# Fitting a minibinder to a Thermomonas peptidase domain

The target is a Thermomonas protein containing a peptidase S24/S26A/S26B/S26C domain, and the sequence used here may cover just one domain of it. The site spans its N-terminal loop, the helix that follows and the neighboring strands.

Target sequence: METTTANVRIELAQDTLRQFGFLRMRATGSSMLPAIAPGDLLTFRACSADQAQPGQVVLLRRSQGLVAHRLVACEGALLTTRGDALAATDEPAATASLLGVLVGQERGLRNLPAGGRYWLRRQRAARWLIQRFDAAHRLLNRMPVLVRLAA

The binder is a helical miniprotein of 80 residues.

Starting binder sequence: QKEKEKEEDAKAFLEIARDLLELIRKNKRGIDADSLVEKLAKILEEKAKKKGRKVDKKFLDDLRDFFLDILRSAQEAQKQ

This is the structural model for those sequences.
């Protein structure tokens, strides 16, 4: 039962983006560390797949719910995304599953650059460290200072 | 059964929530989002009570919190 609650969340997110052009929701999980930490308040703007560019964080509808990951490529009717902290790209998604693009990010009372200003080089370094050193991955999750520096 | 009851409550929640989003869209004078969410919760609880049951509390609390954020962000979007 994945769940009646998840279906409501997906439908309301789609309705909100369709009707108002923007959606705010809390980040969960750690797949976008260090750029996005759990609890960050994310603001998405509605967009179509041909308006999204590689490097932006996009909101996708997947079978298990909503996912906010980095857009790697858009080829034909398929999007390739990846979580910044993950080594592998996600399964390709249909362009129709794209709901919006990240345009705002808050952590506590602070406004952060949406998805990190210098994300590419710093995120690759962090991902490389995580792959080489499992302890580094745990350290990154426990030390939000490193997450702020990479933002 | 319990599964079917959650589906009914979820459908009712979604229908009412869509009406509230439309109300926010049409009314730019700042409606109190907290009061709208509480009214939605009461409507669901009353519908379940008429059928001799209660709405699952965790289900309602989770969706209430989520929808409150939705309503607040919709109001902020209309200001800009």

All structures and binding outcomes here are computed, and none has been measured. Each variant is made from the baseline, the best design up to that point, and compared with it. Replacements are always in the binder, and target residues are identified as such.

## 1. L14V+A17F+D69L

Does L14V+A17F+D69L make this a weaker binder in the prediction? Yes, far weaker, and the baseline stays.

In binder helix 1, L14 lies against target E11 and L12, and A17 also meets target L12. D69, in helix 3, only grazes target R24 and R26. The variant cannot be placed reliably on the target. A shorter side chain at 14 or a bulky ring at 17 might spoil the fit, but no replacement can be singled out.

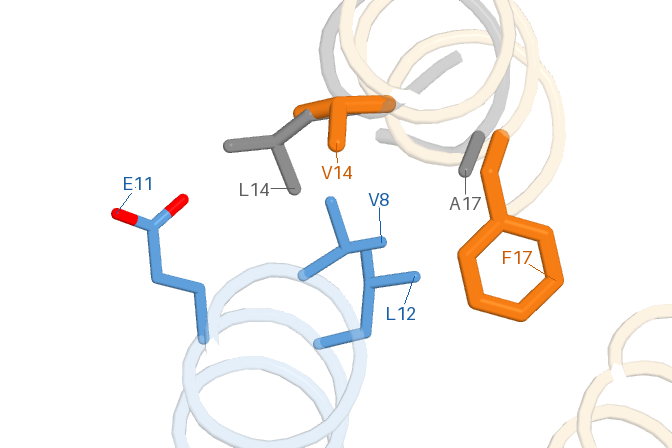
L14V and A17F near target V8, E11 and L12, with old side chains gray, new ones orange and target residues blue. Throughout, dashed lines are the polar contacts of just the one model drawn; only those that persist from model to model count as bonds in the text.

## 2. F13M

Is F13M predicted to be better, worse or a tie? Much worse, so F13 stays.

This helix 1 ring rests on target V8, and with methionine the model finds no convincing bound arrangement. Both side chains are hydrophobic, which suggests that the flat, rigid shape matters, either for the interface or for the binder's own fold.

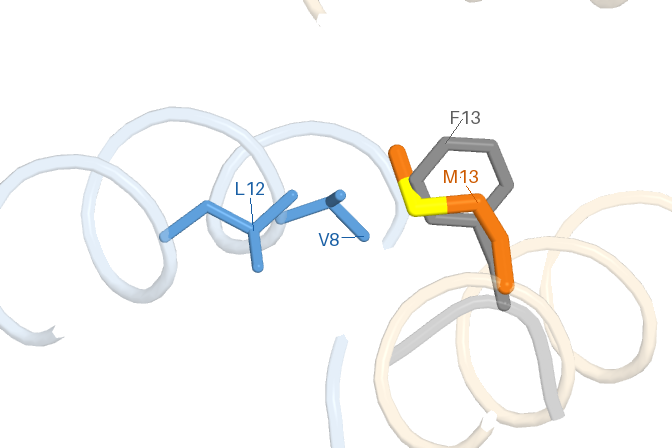
F13M beside target V8 and L12.

## 3. A74I

How does predicted affinity change with A74I? It rises sharply, and this variant becomes the baseline.

A74, in helix 3, touches target F20, while isoleucine reaches target F22 as well. Binder F66 gains contact with target M25, binder I70 meets target L23, and binder D69 forms a salt bridge with target R26, though binder Q78 leaves target F20. In this design, the larger hydrophobic side chain seems to help seat helix 3 along the target's strand.

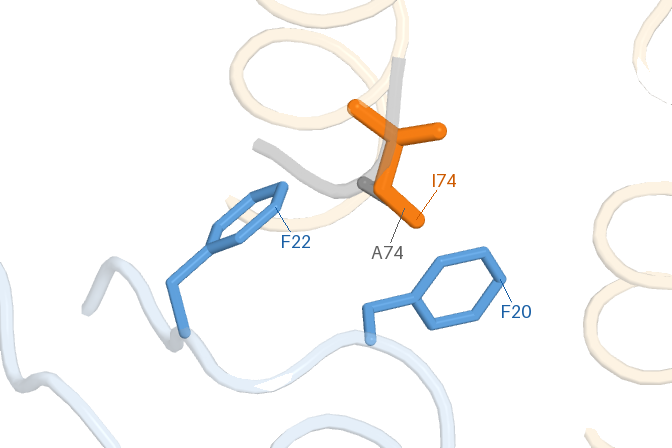
A74I beside target F20 and F22.

## 4. R18Y

With R18Y, is modelled binding tightened or loosened? Loosened, by the look of it, so R18 is kept.

From helix 1, arginine forms salt bridges with target E11 and D15. Tyrosine instead lies against target L12 and D15 and hydrogen-bonds to the latter. Other contacts shift, with binder L21 and I24 both losing target F20. The stiff ring may sit less comfortably here than a flexible chain.

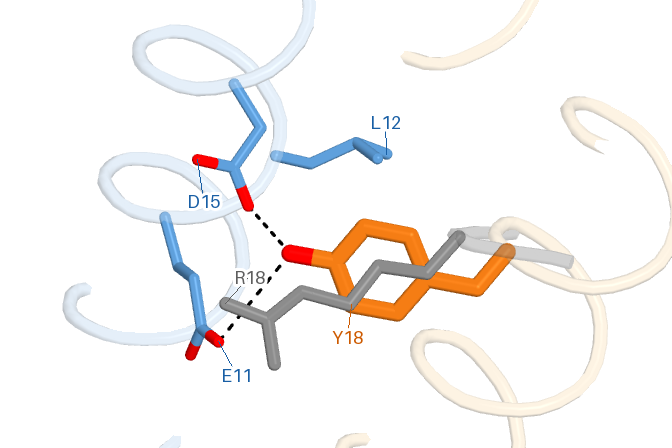
R18Y with target E11, L12 and D15.

## 5. R64F

Is the binder expected to be weaker with R64F? Not weaker; stronger, in fact, and F64 joins the baseline.

Neither side chain at this helix 3 position keeps in touch with the target. Binder F59 gains target T5, while binder F13 loses target V8 and binder I74 loses target F22. These contacts do not explain the gain, which may come from within the binder.

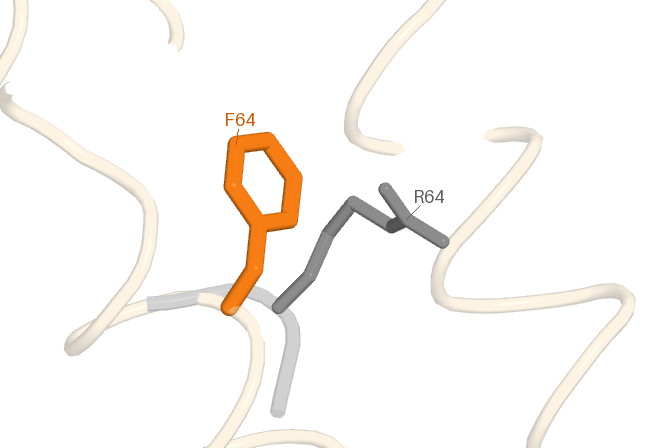
R64F, with no target residue near enough to draw.

## 6. F66Y

Does the prediction rate F66Y better, worse or level? Worse, leaving the baseline unchanged.

Binder F66, in helix 3, nestles against target R9, L12 and M25. Tyrosine keeps target R9 and hydrogen-bonds to its backbone, but loses the other two. The hydroxyl probably draws the ring away from hydrophobic partners worth more than the new bond.

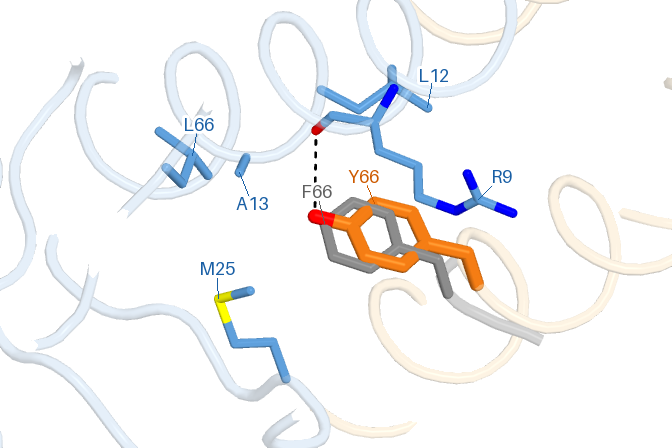
F66Y among target R9, L12, A13, M25 and L66.

## 7. A10G+E22M+F66N

What happens to predicted affinity with A10G+E22M+F66N? It falls steeply, and the variant is set aside.

In helix 1, positions 10 and 22 only brush target V8 and Q19 respectively, before and after. N66 retains target R9 but, like tyrosine, loses target L12 and M25. That loss is a plausible cause, although glycine may also destabilize helix 1, and the effects cannot be separated.

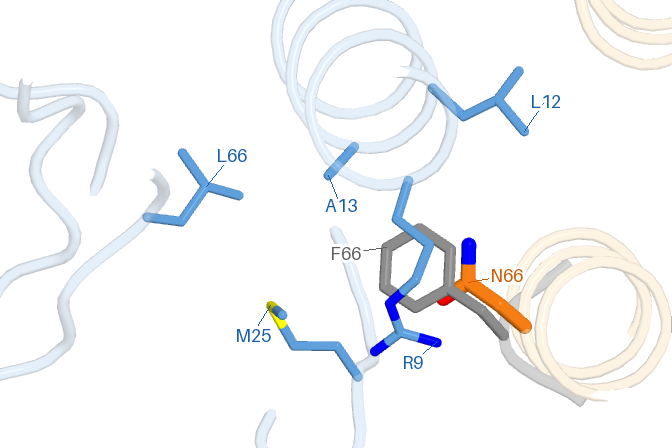
F66N among target R9, L12, A13, M25 and L66.

## 8. R72E

Does R72E tighten or loosen computed binding? It appears to loosen it, so R72 remains.

Position 72, in helix 3, makes no lasting target contact with either side chain. Binder F13 gains target L12, which does not account for the decline. The charge reversal might act indirectly, by altering the electrostatics around the helix.

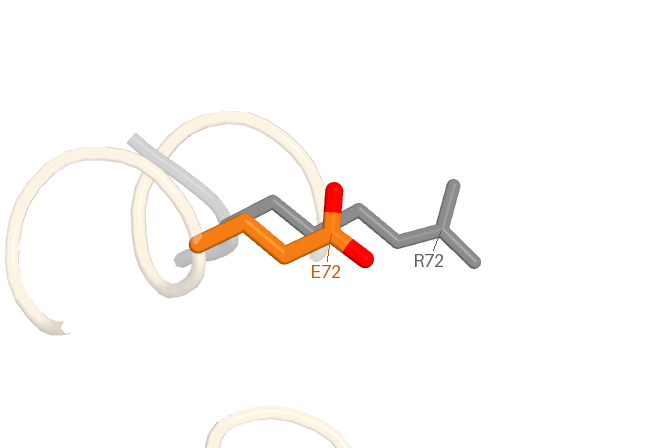
R72E, with no target residue close enough to show.

## 9. R18N+D69Y+S73V

Would R18N+D69Y+S73V weaken predicted binding? Yes, greatly, and the baseline stands.

In the baseline, R18 pairs with target E11 and D15, D69 pairs with target R26, and S73 touches target R24. The variant has no dependable docked structure. Removing charged partners from both helices at once may be too costly, though each replacement's share is unknown.

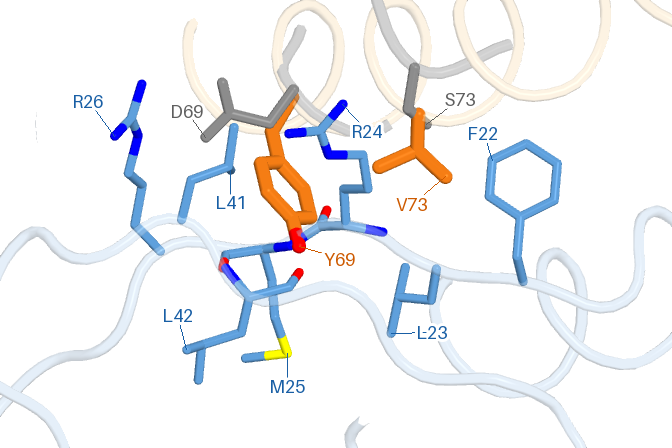
D69Y and S73V laid onto the earlier design's pose, near target F22 to R26, L41 and L42.

## 10. R18K

Where does R18K fall in the prediction: better, worse or tied? Roughly tied, and the baseline keeps arginine.

Lysine preserves the salt bridge with target E11 but not the one with target D15. Binder L21 now touches target D15, and binder R25 hydrogen-bonds to target Q19. Another long, flexible side chain apparently serves about as well, even with one bridge gone.

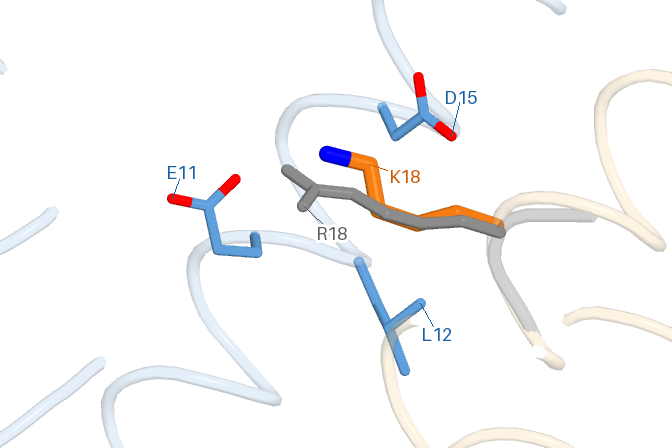
R18K with target E11, L12 and D15.

## 11. A10L+S73F+A77V

What does A10L+S73F+A77V do to predicted affinity? It raises it, and all three replacements enter the baseline.

Where A10 merely grazes target V8, leucine fits against target T3, T4, T5 and V8. Where S73 meets only target R24, phenylalanine also covers target F22 and T43. V77 loses alanine's contact with target F22. Binder E7 gains a hydrogen bond to the backbone of target T3, and binder E76 a salt bridge with target R24. Broader hydrophobic coverage at both ends of the site probably helps, but the credit belongs to the set.

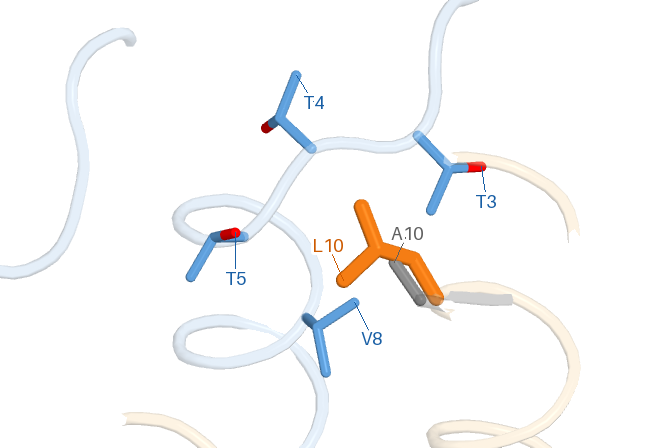
A10L beside target T3, T4, T5 and V8.

## 12. I74A

With I74A, is predicted binding tighter or looser? Seemingly neither, and I74 is retained.

Both side chains touch target F20. Binder F13 and F67 gain target V8 and L12 respectively, while binder L21 loses target F20. Undoing a once valuable replacement now costs little, perhaps because binder F73 covers target F22 and holds helix 3 in place. A side chain's worth can depend on its neighbors.

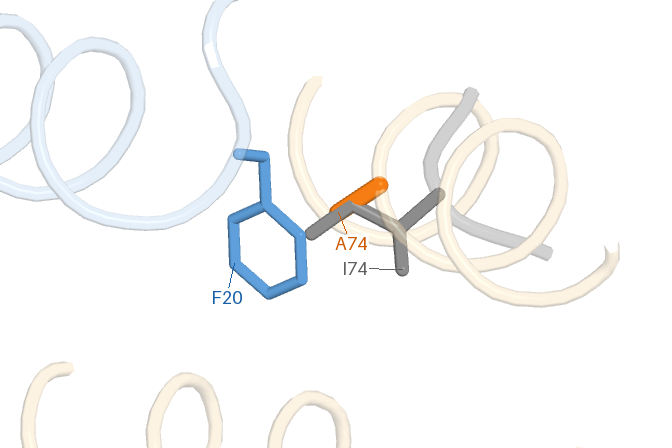
I74A beside target F20.

## 13. E7S+F13D+L14W

Is a weaker binder predicted from E7S+F13D+L14W? Yes, a far weaker one, which is not carried forward.

In the baseline, E7 touches target E2 and hydrogen-bonds to the backbone of target T3. F13 meets target L12, and L14 spans target V8, E11 and L12. The variant yields no trustworthy complex. Losing F13 fits the earlier methionine result, but tryptophan crowding or the lost hydrogen bond could also contribute.

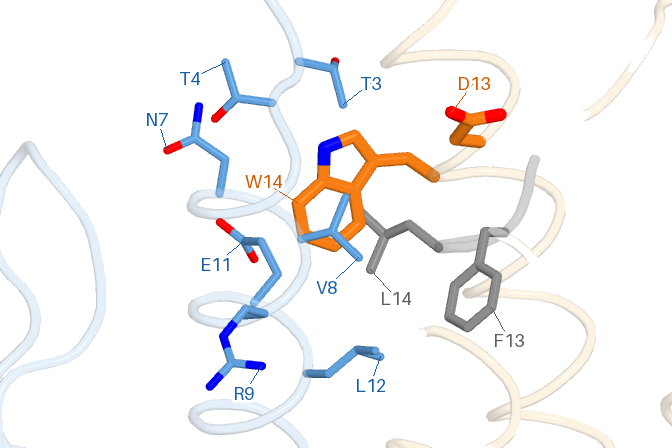
L14W and F13D laid onto the earlier design's pose, near target T3, T4, N7, V8, R9, E11 and L12.

## 14. E7N+R18Y+L63E

Does E7N+R18Y+L63E come out better, worse or tied in the model? Worse, so the baseline holds.

N7 loses the backbone hydrogen bond and only skims target T3. Y18 trades its salt bridges for a hydrogen bond to target E11. In helix 3, L63 rests on target T5, V8 and R9, whereas glutamate loses V8 and forms a salt bridge with R9. That bridge does not rescue the combination, but since R18Y is unfavorable alone, the other replacements cannot be judged.

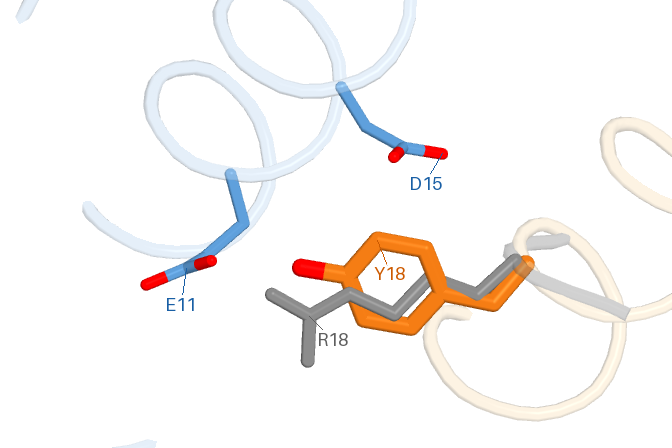
R18Y with target E11 and D15.

## 15. R18M

How does predicted affinity respond to R18M? It holds about steady, and R18 stays.

Methionine gives up the salt bridges with target E11 and D15 and lies against target L12 and D15. Binder L21 gains target D15, while binder A17 loses target L12. Charge thus seems dispensable at 18. Taken with lysine and tyrosine, this points to a preference for a long, flexible side chain.

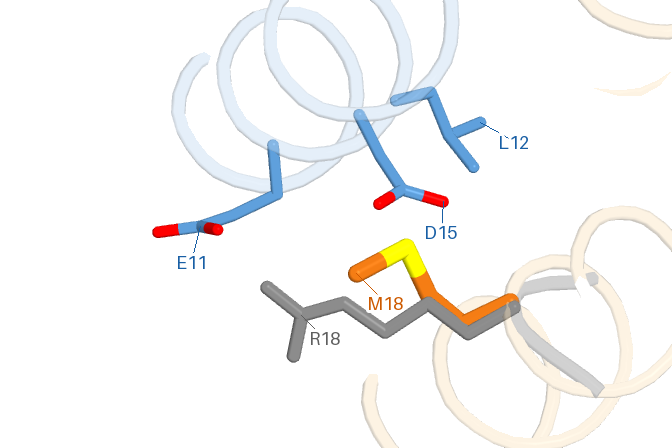
R18M with target E11, L12 and D15.

## 16. L10S+E22K+F73W

Is computed binding tightened or loosened by L10S+E22K+F73W? Loosened, it seems, and none of the three is kept.

Leucine's close fit with target T3, T4, T5 and V8 dwindles to glancing contacts with serine. Position 22 still only brushes target Q19. W73 keeps target F22 and R24 but loses target T43. Reduced coverage at 10 and 73 is a likely explanation, though neither is tested alone.

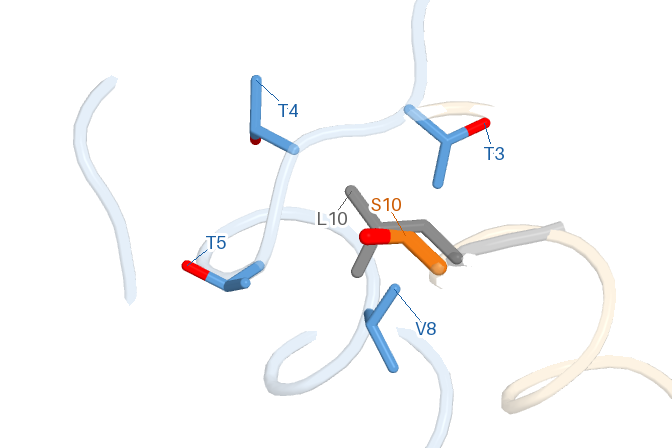
L10S beside target T3, T4, T5 and V8.

## 17. F59N

Does F59N leave the binder weaker in the prediction? Not weaker, just about equivalent, and F59 remains.

Both side chains at this helix 3 position make only faint contact with target T5, which binder L10 loses in the variant. Swapping a ring for a small polar group probably matters little because the position lies at the interface's edge.

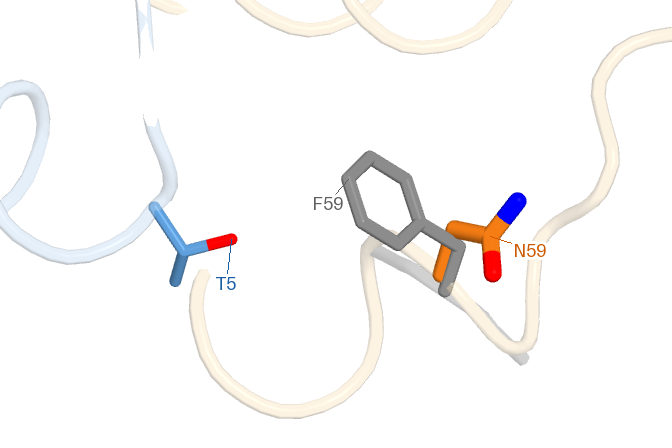
F59N near target T5.

## 18. L63I

Is the predicted verdict on L63I better, worse or a tie? About a tie, so L63 is kept.

Isoleucine holds on to target V8 and R9 but loses target T5. Binder F67 gains target L12, and binder V77 gains target F22. The position appears to accept either shape of this medium-sized hydrophobic side chain.

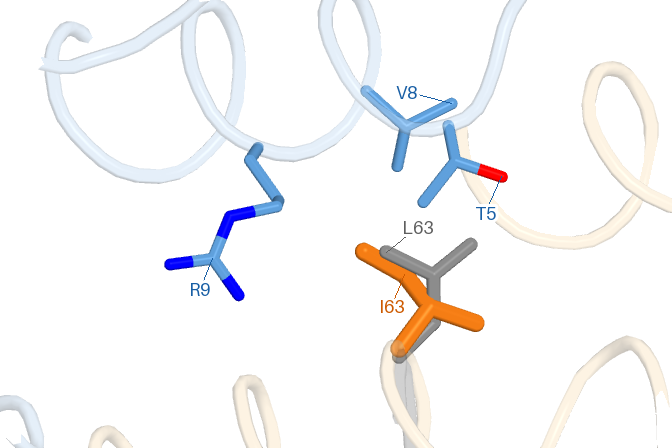
L63I beside target T5, V8 and R9.

## The resulting design

The best design is the one from variant 11, carrying A10L+R64F+S73F+A74I+A77V. It is predicted to bind far better than the start, and its interface is modelled with confidence.

Final binder sequence: QKEKEKEEDLKAFLEIARDLLELIRKNKRGIDADSLVEKLAKILEEKAKKKGRKVDKKFLDDLFDFFLDILRFIQEVQKQ

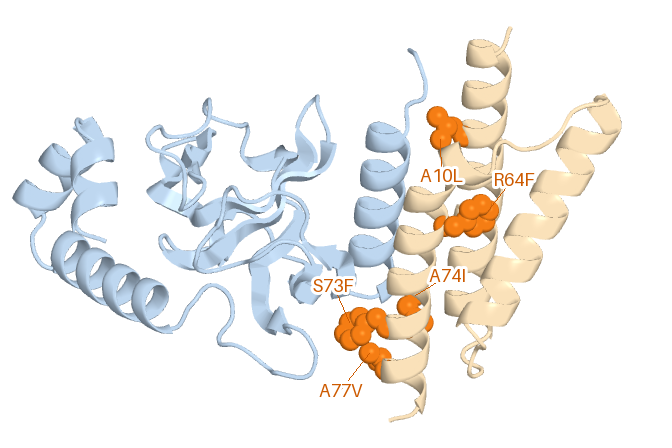
The whole final complex, with the target pale blue, the binder pale orange and side chains that differ from the start as orange spheres.

## What does this target want from a binder?

The predictions favor a broad hydrophobic face built from helices 1 and 3. Binder L10, F13, L14, A17 and L63 cover the target's N-terminal loop and helix around V8 and L12, while binder L21, I24 and I74 gather around target F20. Along the target's strands, binder F66 meets M25, binder I70 meets L23, and binder F73 covers F22, R24 and T43.

Phenylalanine is favored at 13 and 66, leucine or isoleucine at 63, and a long, flexible side chain at 18, charged or not. Leucine at 10 and phenylalanine at 73 are supported only in combination. Isoleucine at 74 helps greatly at first but looks optional later, and position 59 tolerates a polar residue. The modelled polar contacts include binder E7 with the backbone of target T3, and binder D69 and E76 with target R26 and R24, though none is tested alone.

The predictions argue against methionine at 13, tyrosine at 18, polar groups at 66, and trading hydrophobic contact for a hydrogen bond. Positions away from the target also deserve care, since phenylalanine is favored over arginine at 64, and arginine over glutamate at 72, for reasons the contacts do not reveal.